# Designing a minibinder against a Cytophagales nucleoside deaminase

The target is a nucleoside deaminase from Cytophagales.

Target sequence: MDRHEEFMNRCRELAGQAAQTGNTPVGAVVVRDGVIIGEGQEATHPGNDITCHAEVEAIRDAVRRLGGMKLSDCILYTTHEPCILCSYVIRHHRFGLIVFEIAVPSVGGLTSPYPILTATDIPVWGPPPLVIQLKRG

Starting binder sequence: QPNYDSVSKAERDEDGRPARTYYLYLRGEGTGRIVRIYPDGTVELELADSDAPYRRALETAPEDEEPATEAERRRAERIFDRLDRYL

Structure prediction before any mutation:
């Protein structure tokens, strides 16, 4: 089984769990060396905290487990293109690779008018991640 | 040397967007990958269960294929330097 598809399947499961709790169906995982080290699902509700996007939740989980801030040897898998908020968080954690399925051209950090996920002119962020849209075969 | 063979073509996707498409054959697995790199730097990865997409891409004669531009080559080199370990 392809490892990208395996991790994306887990993201889809987490997205389904988010929907069951009245949240947008978005799921994400952080992977290091082929192992999931953080998981997240959209969790704005019931706490009314708009920062609880799946990607941010997965990163919080990974940081808690690792005790560190730098995730440069990690891959973030997510069902949806990271928005502006999540792109900011991703850039500060120095991810090497981002894999998503569904583009979000309104506010996405790659395909919208605000491509901060791949910006190269903000030196404090270092080099951007490689960003891949995974197409279903 | 990467662990795959490749051939690329200038193509358009389903929406008419131009891309350079890299058809990869992963020698040890007997599988393929299709990597589309767009002018804006967007990268799509599609998984293939066999070498058939690579073989079909090779059937086009090399002199009939539009060569990659310098910008395309540099972009692809940067992308594959990072992507190769994930293929």
């Amino acid at each position: 089984m392809d490892r990208h598809e395996e991790f994306m399947n887990r993201c889809r499961e987490l997205a389904g769990q988010a929907a069951q709790t009245g949240n947008t169906p978005v799921g994400a995982v952080v992977v290091r060396d082929g192992v999931i080290i953080g998981e997240g699902q959209e969790a704005t509700h019931p706490g009314n905290d708009i920062t609880c996007h799946a990607e941010v939740e997965a990163i919080r989980d990974a940081v808690r487990r690792l005790g560190g801030m730098k995730l440069s040897d990690c891959i973030l898998y997510t069902t949806h293109e990271p928005c502006i908020l999540c792109s900011y968080v991703i850039r500060h954690h120095r991810f090497g690779l981002i894999v998503f399925e569904i583009a979000v051209p309104s506010v996405g950090g790659l395909t919208s008018p605000y491509p901060i996920l791949t910006a190269t002119d903000i030196p404090v962020w270092g080099p951007p991640p490689l960003v891949i849209q995974l197409k279903r075969g | 040397q990467p662990n795959y063979d490749s051939v690329s073509k200038a193509e358009r996707d389903e929406d008419g967007r131009p891309a350079r498409t890299y058809y990869l054959y992963l020698r040890g697995e007997g599988t393929g990958r299709i990597v589309r790199i767009y002018p804006d730097g967007t990268v799509e990865l599609e998984l293939a269960d066999s070498d058939a997409p690579y073989r079909r891409a090779l059937e086009t004669a090399p002199e009939d294929e539009e060569p990659a531009t310098e910008a395309e080559r540099r972009r692809a080199e940067r992308i594959f330097d990072r992507l190769d370990r994930y293929l």

All structures and outcomes here are computed rather than measured, with each effect drawn from a comparison of predicted interfaces.

## The binder's fourth strand

The first trial puts lysine in place of Glu44 and arginine in place of Glu46 on the binder's fourth strand. The pair is predicted to diminish binding relative to the template, meaning the best design so far, which changes only when a trial improves on it. Both glutamates lie against target Lys135, and Glu46 also meets target Gly137. The new residues keep these contacts and Lys44 adds target Gln133, but its positive charge now sits near that of Lys135. Repulsion is a plausible cause, although neither swap is tested alone.

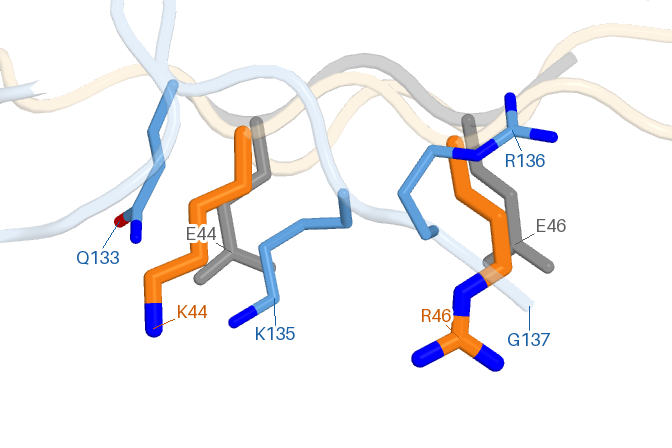
Lysine in place of Glu44 and arginine in place of Glu46, with old side chains gray, new ones orange, and target Gln133, Lys135, Arg136 and Gly137 blue. Only one of the repeated predictions is pictured each time, with dashes for its possible hydrogen bonds; the discussion ignores those that don't recur across predictions.

Phenylalanine in place of binder Leu45 is predicted to diminish binding sharply. The leucine's backbone forms hydrogen bonds with the backbone of target Gln133 and Lys135, as neighboring strands do in a sheet, while its side chain rests on target Leu134. With phenylalanine, the binder cannot be placed reliably. The larger ring may fit poorly beside the paired strands.

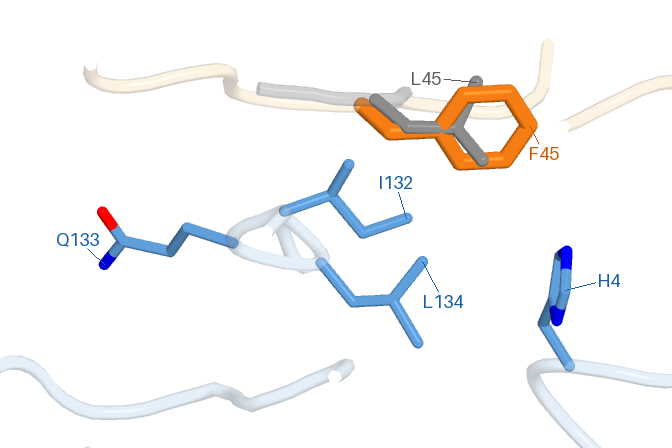
Phenylalanine in place of Leu45, with target His4, Ile132, Gln133 and Leu134.

With asparagine in place of Leu45 and glutamine in place of Arg82, predicted binding is greatly diminished. Arg82, on the binder's second helix, hydrogen bonds to the backbone of target Gly96 and Pro128 and leans on target Pro129 and Leu130. The variant has no dependable position on the target. Either the loss of leucine's nonpolar surface or glutamine's shorter reach could be responsible.

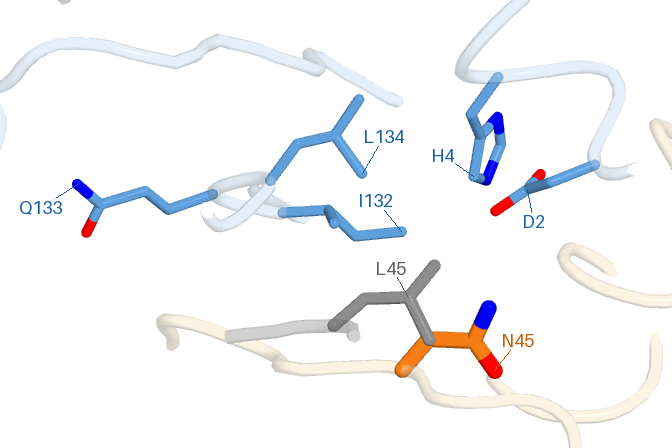
Asparagine in place of Leu45, with target Asp2, His4 and Ile132 through Leu134.

Proline in place of binder Glu44 is predicted to diminish binding severely. The glutamate touches target Lys135 and sits between binder Val43 and Leu45, both of which bond to the target's backbone. No trustworthy complex emerges with proline. Its ring restricts backbone angles and removes an amide hydrogen, so strand distortion may add to the cost of losing glutamate.

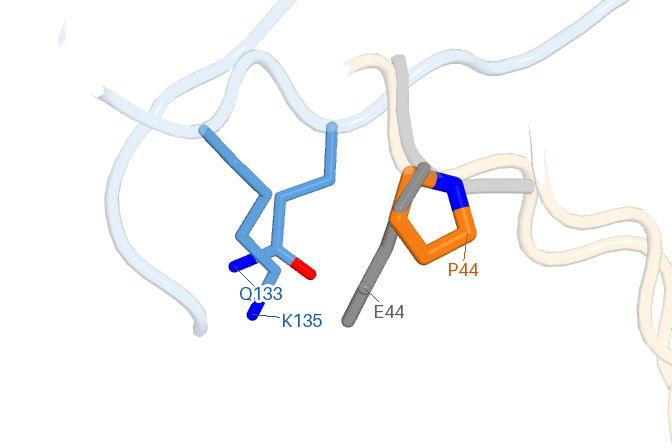
Proline in place of Glu44, beside target Gln133 and Lys135.

The next trial, valine in place of Thr42 with phenylalanine in place of Glu44, is predicted to diminish binding greatly. In the template, binder Thr42 only grazes target Leu110, while Glu44 lies along target Lys135. Making both strand positions nonpolar leaves the binder's placement uncertain. Losing the acid near the target lysine may matter, but the swaps cannot be judged separately.

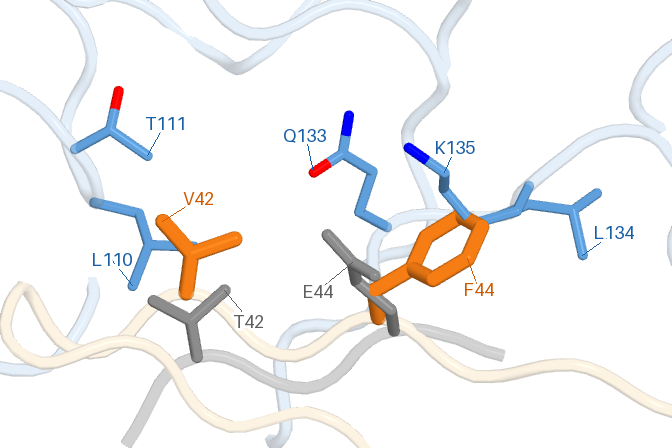
Valine in place of Thr42 and phenylalanine in place of Glu44, overlaid on the earlier design's pose near target Leu110, Gln133 and Lys135.

## The second helix and the sheet

Aspartate in place of Glu44, together with tyrosine in place of Leu83, is predicted to diminish binding. Binder Asp44 stays against target Lys135 and gains a salt bridge to it. On the second helix, Leu83 contacts target Leu130 and Ile132, whereas tyrosine meets target Leu97 and Leu130 and bonds to the backbone of target Gly96. Binder Arg82 meanwhile loses its own hold on Gly96 and Leu130. The tyrosine seems to take over its neighbor's partners, so its new contacts need not be a net gain.

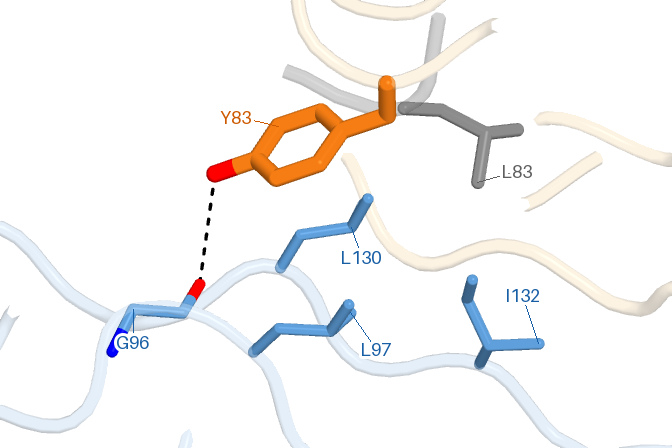
Tyrosine in place of Leu83, among target Gly96, Leu97, Leu130 and Ile132.

Putting valine in place of Arg33 and histidine in place of Arg82 is predicted to diminish binding steeply. Arg33, on the binder's third strand, forms a salt bridge with target Asp2 that valine cannot make. Histidine probably lacks the reach of Arg82 toward the backbone of target Gly96 and Pro128. The modelled complex is too uncertain to show which loss matters more.

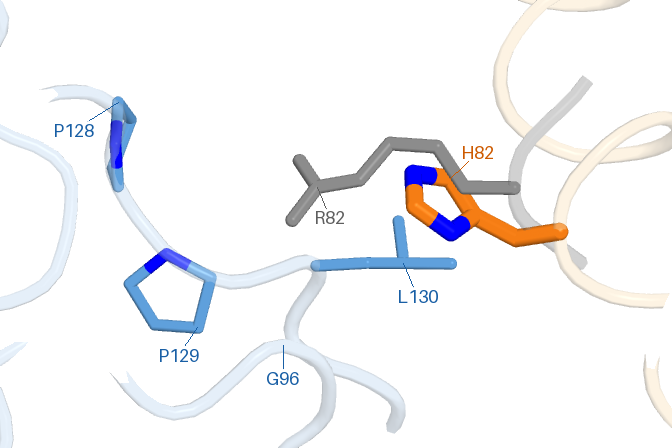
Histidine in place of Arg82, overlaid on the earlier design's pose near target Gly96 and Pro128 through Leu130.

Glutamine in place of binder Leu45 is predicted to diminish binding by a wide margin. The leucine's contact with target Leu134 gives way to an unsettled arrangement of the chains. Glutamine could make the same backbone bonds, which suggests that the side chain matters: a polar amide is likely a poor partner for a leucine.

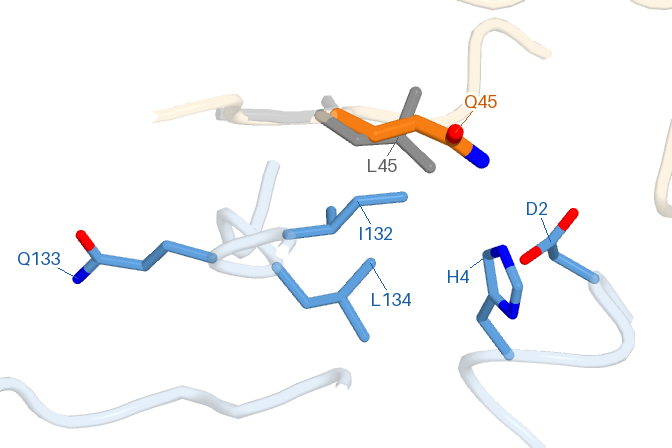
Glutamine in place of Leu45, near target Asp2, His4, Ile132 and Leu134.

When the binder carries isoleucine in place of Leu45 and leucine in place of Arg85, predicted binding diminishes sharply. Arg85, on the second helix, has no lasting contact with the target, and the variant yields no reliable complex. Isoleucine is nonpolar but branches closer to the backbone, so the fit against target Leu134 may depend on leucine's exact shape. An indirect effect of the helix swap remains possible.

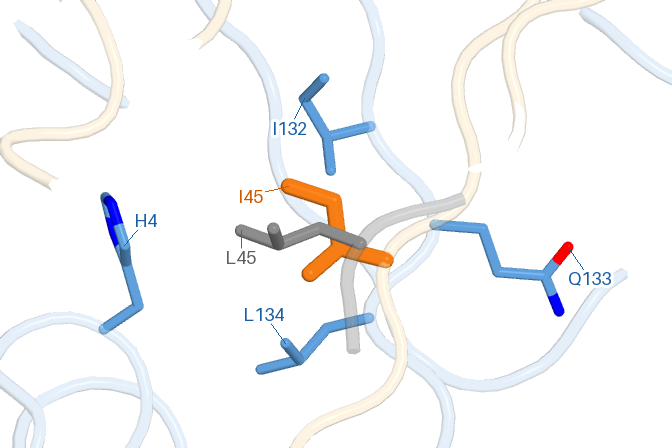
Isoleucine in place of Leu45, with target His4 and Ile132 through Leu134.

## The binder's tail, with the strand and helix

Glutamate in place of Tyr86, in the binder's C-terminal tail, is predicted to boost binding. The tyrosine lies against target Ile75 and Leu97, and its backbone bonds to target His4. Glutamate keeps only Ile75, but contacts shift elsewhere. Binder Leu83 now rests on His4 and bonds to it through its backbone, binder Leu47 reaches target Glu5, and binder Glu46 leaves target Lys135. The benefit may come from this reseating more than from the glutamate's own contact. The Glu86 design becomes the template.

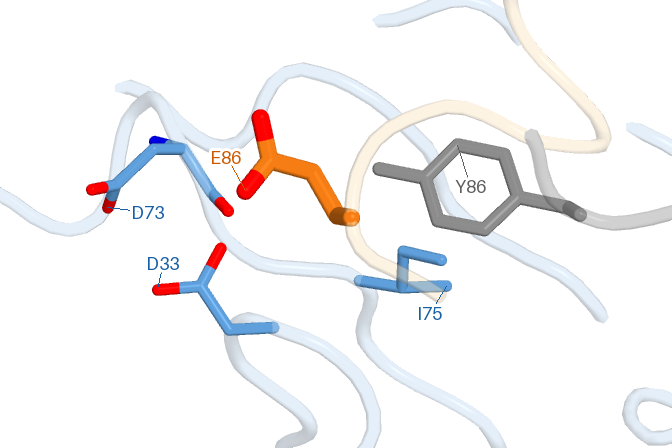
Glutamate in place of Tyr86, with the old binder overlaid on the new pose near target Asp33, Asp73 and Ile75.

On this template, tryptophan in place of Glu44 is predicted to diminish binding greatly. The binder's glutamate touches target Lys135, whereas the tryptophan variant cannot be positioned with confidence. A bulky ring appears to be a poor substitute for a flexible acid here, consistent with the earlier trial that included phenylalanine at this position.

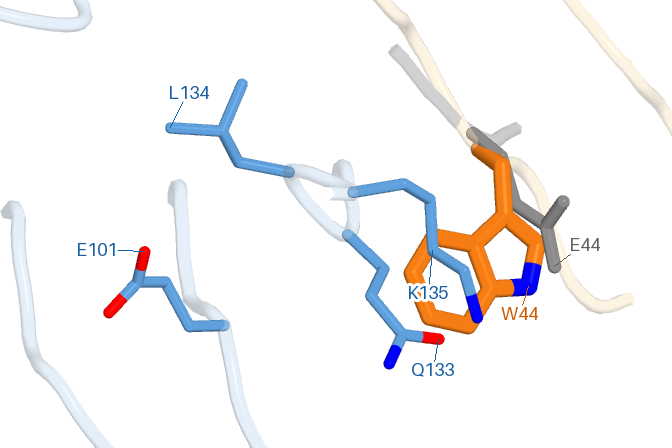
Tryptophan in place of Glu44, overlaid on the earlier design's pose near target Glu101, Gln133 and Lys135.

Tyrosine in place of Leu83, now tried alone, is predicted to diminish binding severely. The leucine's contacts with target His4 and Ile132 are exchanged for contact with target Leu130 and a hydrogen bond to the backbone of target Gly96. Binder Glu46 regains target Lys135, but binder Leu47, Arg82 and Leu87 lose target Glu5, Leu130 and Arg3, respectively. In both tyrosine trials, position 83 leaves Ile132 and Arg82 leaves Leu130, suggesting that the ring disturbs how the helix sits.

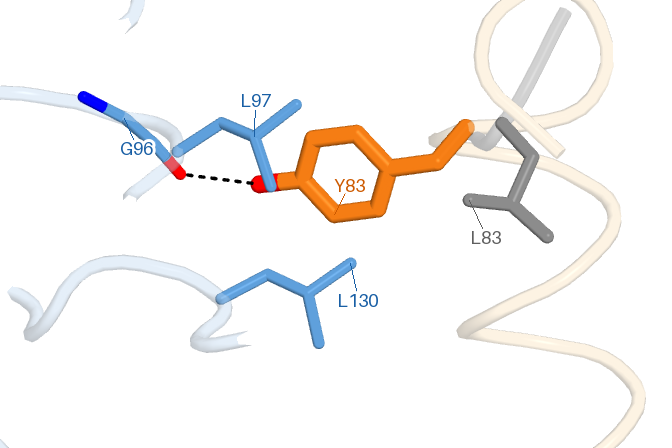
Tyrosine in place of Leu83, with the old binder overlaid on the new pose near target Gly96, Leu97 and Leu130.

## The loops and helices around the strand pair

Arginine in place of Glu29, combined with glutamine in place of Leu87, is predicted to boost binding. Glu29, in a binder loop, makes no persistent target contact, but arginine hydrogen bonds to the backbone of target Met1. At the binder's end, Leu87 touches target Arg3, His4, Phe7 and Ile75. Glutamine retains only Arg3, while binder Arg82 picks up Ile75. The gain could reflect the new bond, the rearranged tail or both. Both swaps join Glu86 in the template.

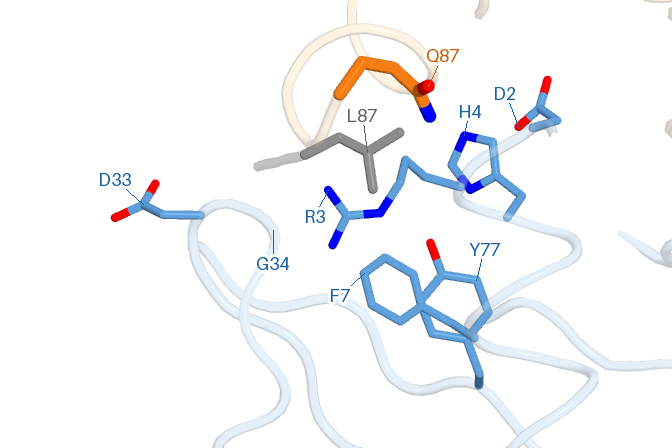
Glutamine in place of Leu87, with target residues including Arg3, His4 and Phe7.

With alanine in place of Glu44 and phenylalanine in place of Leu45, binding is predicted to diminish steeply. Binder Ala44 keeps target Lys135 and adds target Gln133. Phe45 preserves the backbone bonds and extends leucine's contacts with target Ile132 and Leu134 to His4, Val99 and Gln133. Binder Thr42 and Glu46 gain target Leu110 and Lys135, respectively, while binder Arg82 loses target Ile75. These largely expanded contacts do not explain the result, although it agrees with the trial of phenylalanine alone.

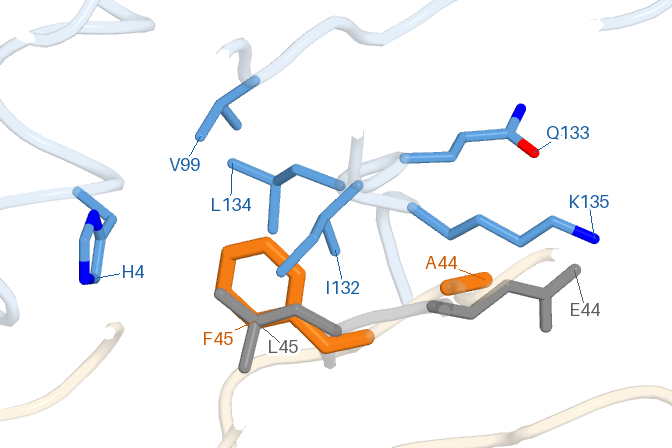
Alanine in place of Glu44 and phenylalanine in place of Leu45, with target His4, Val99 and Ile132 through Lys135.

Alanine in place of Glu59, on the binder's first helix, is predicted to leave binding essentially unchanged. Neither residue engages the target consistently, which probably accounts for the indifference. The template keeps Glu59.

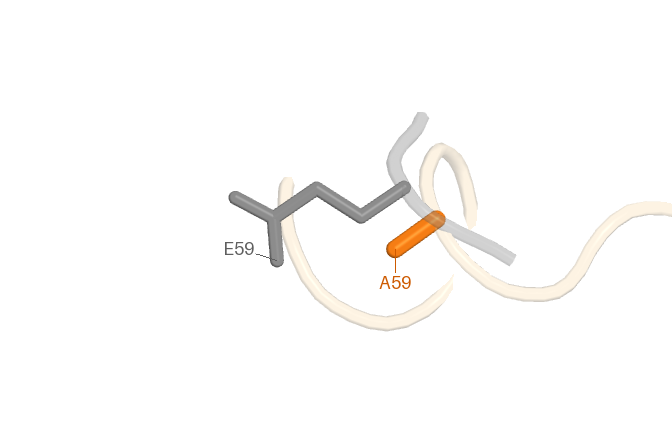
Alanine in place of Glu59, with no target residue close enough to be drawn.

Histidine in place of Leu45, paired with valine in place of Arg82, is predicted to diminish binding greatly. In this template, binder Leu45 rests on target Ile132 and Leu134, and binder Arg82 lies across target Ile75, Leu97 and Leu130. The variant finds no well-defined seat. A polar ring may suit the first patch poorly, and valine may be too short to span the second.

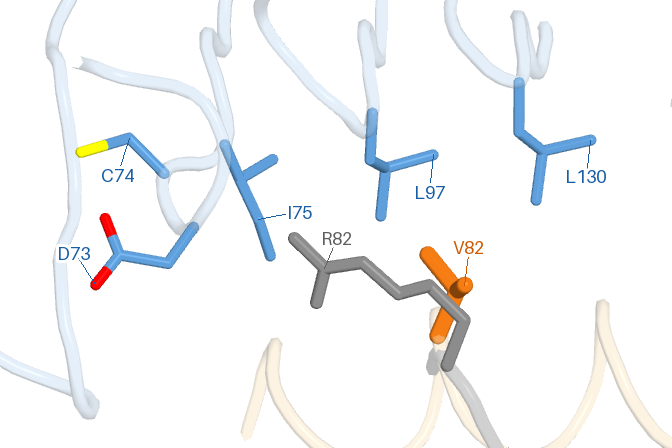
Valine in place of Arg82, overlaid on the earlier design's pose near target Ile75, Leu97 and Leu130.

## The whole interface

The best design carries arginine in place of Glu29, glutamate in place of Tyr86 and glutamine in place of Leu87. Together, these swaps are predicted to boost binding greatly over the starting design.

Final binder sequence: QPNYDSVSKAERDEDGRPARTYYLYLRGRGTGRIVRIYPDGTVELELADSDAPYRRALETAPEDEEPATEAERRRAERIFDRLDREQ

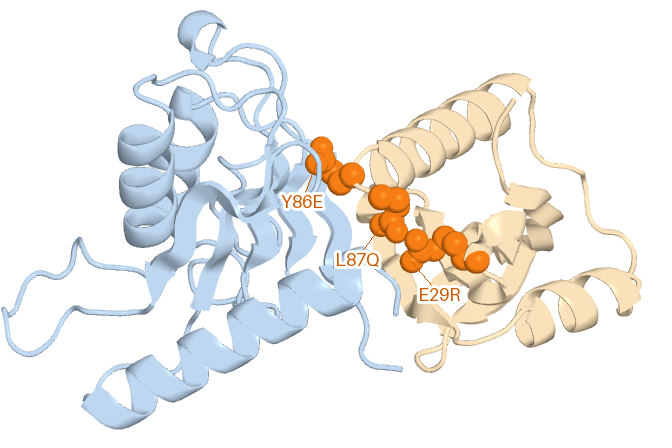
The final complex, with the target pale blue, the binder pale orange and the side chains that differ from the start as orange spheres.

The predictions favor a binder whose fourth strand pairs, through Val43 and Leu45, with the backbone of target Gln133 and Lys135. Leucine is preferred at binder position 45, where an aromatic ring or a polar amide alone is very costly. Glutamate is preferred at position 44, beside target Lys135. Proline and tryptophan are best avoided there, and every combination that replaces this glutamate also fares worse.

On the binder's second helix, the predictions favor nonpolar Ile79 against target Leu130, leucine rather than tyrosine at position 83 against target His4 and Ile132, and a long Arg82 across target Ile75, Leu97 and Leu130. Binder Arg33 supplies the salt bridge to target Asp2. Both arginines seem worth keeping, although neither is swapped alone.

The predicted room for improvement lies in the loops and tail: glutamate at binder position 86, and arginine at 29 together with glutamine at 87. Extra contacts from bulkier side chains at positions 45 and 83 bring no predicted gain in these trials.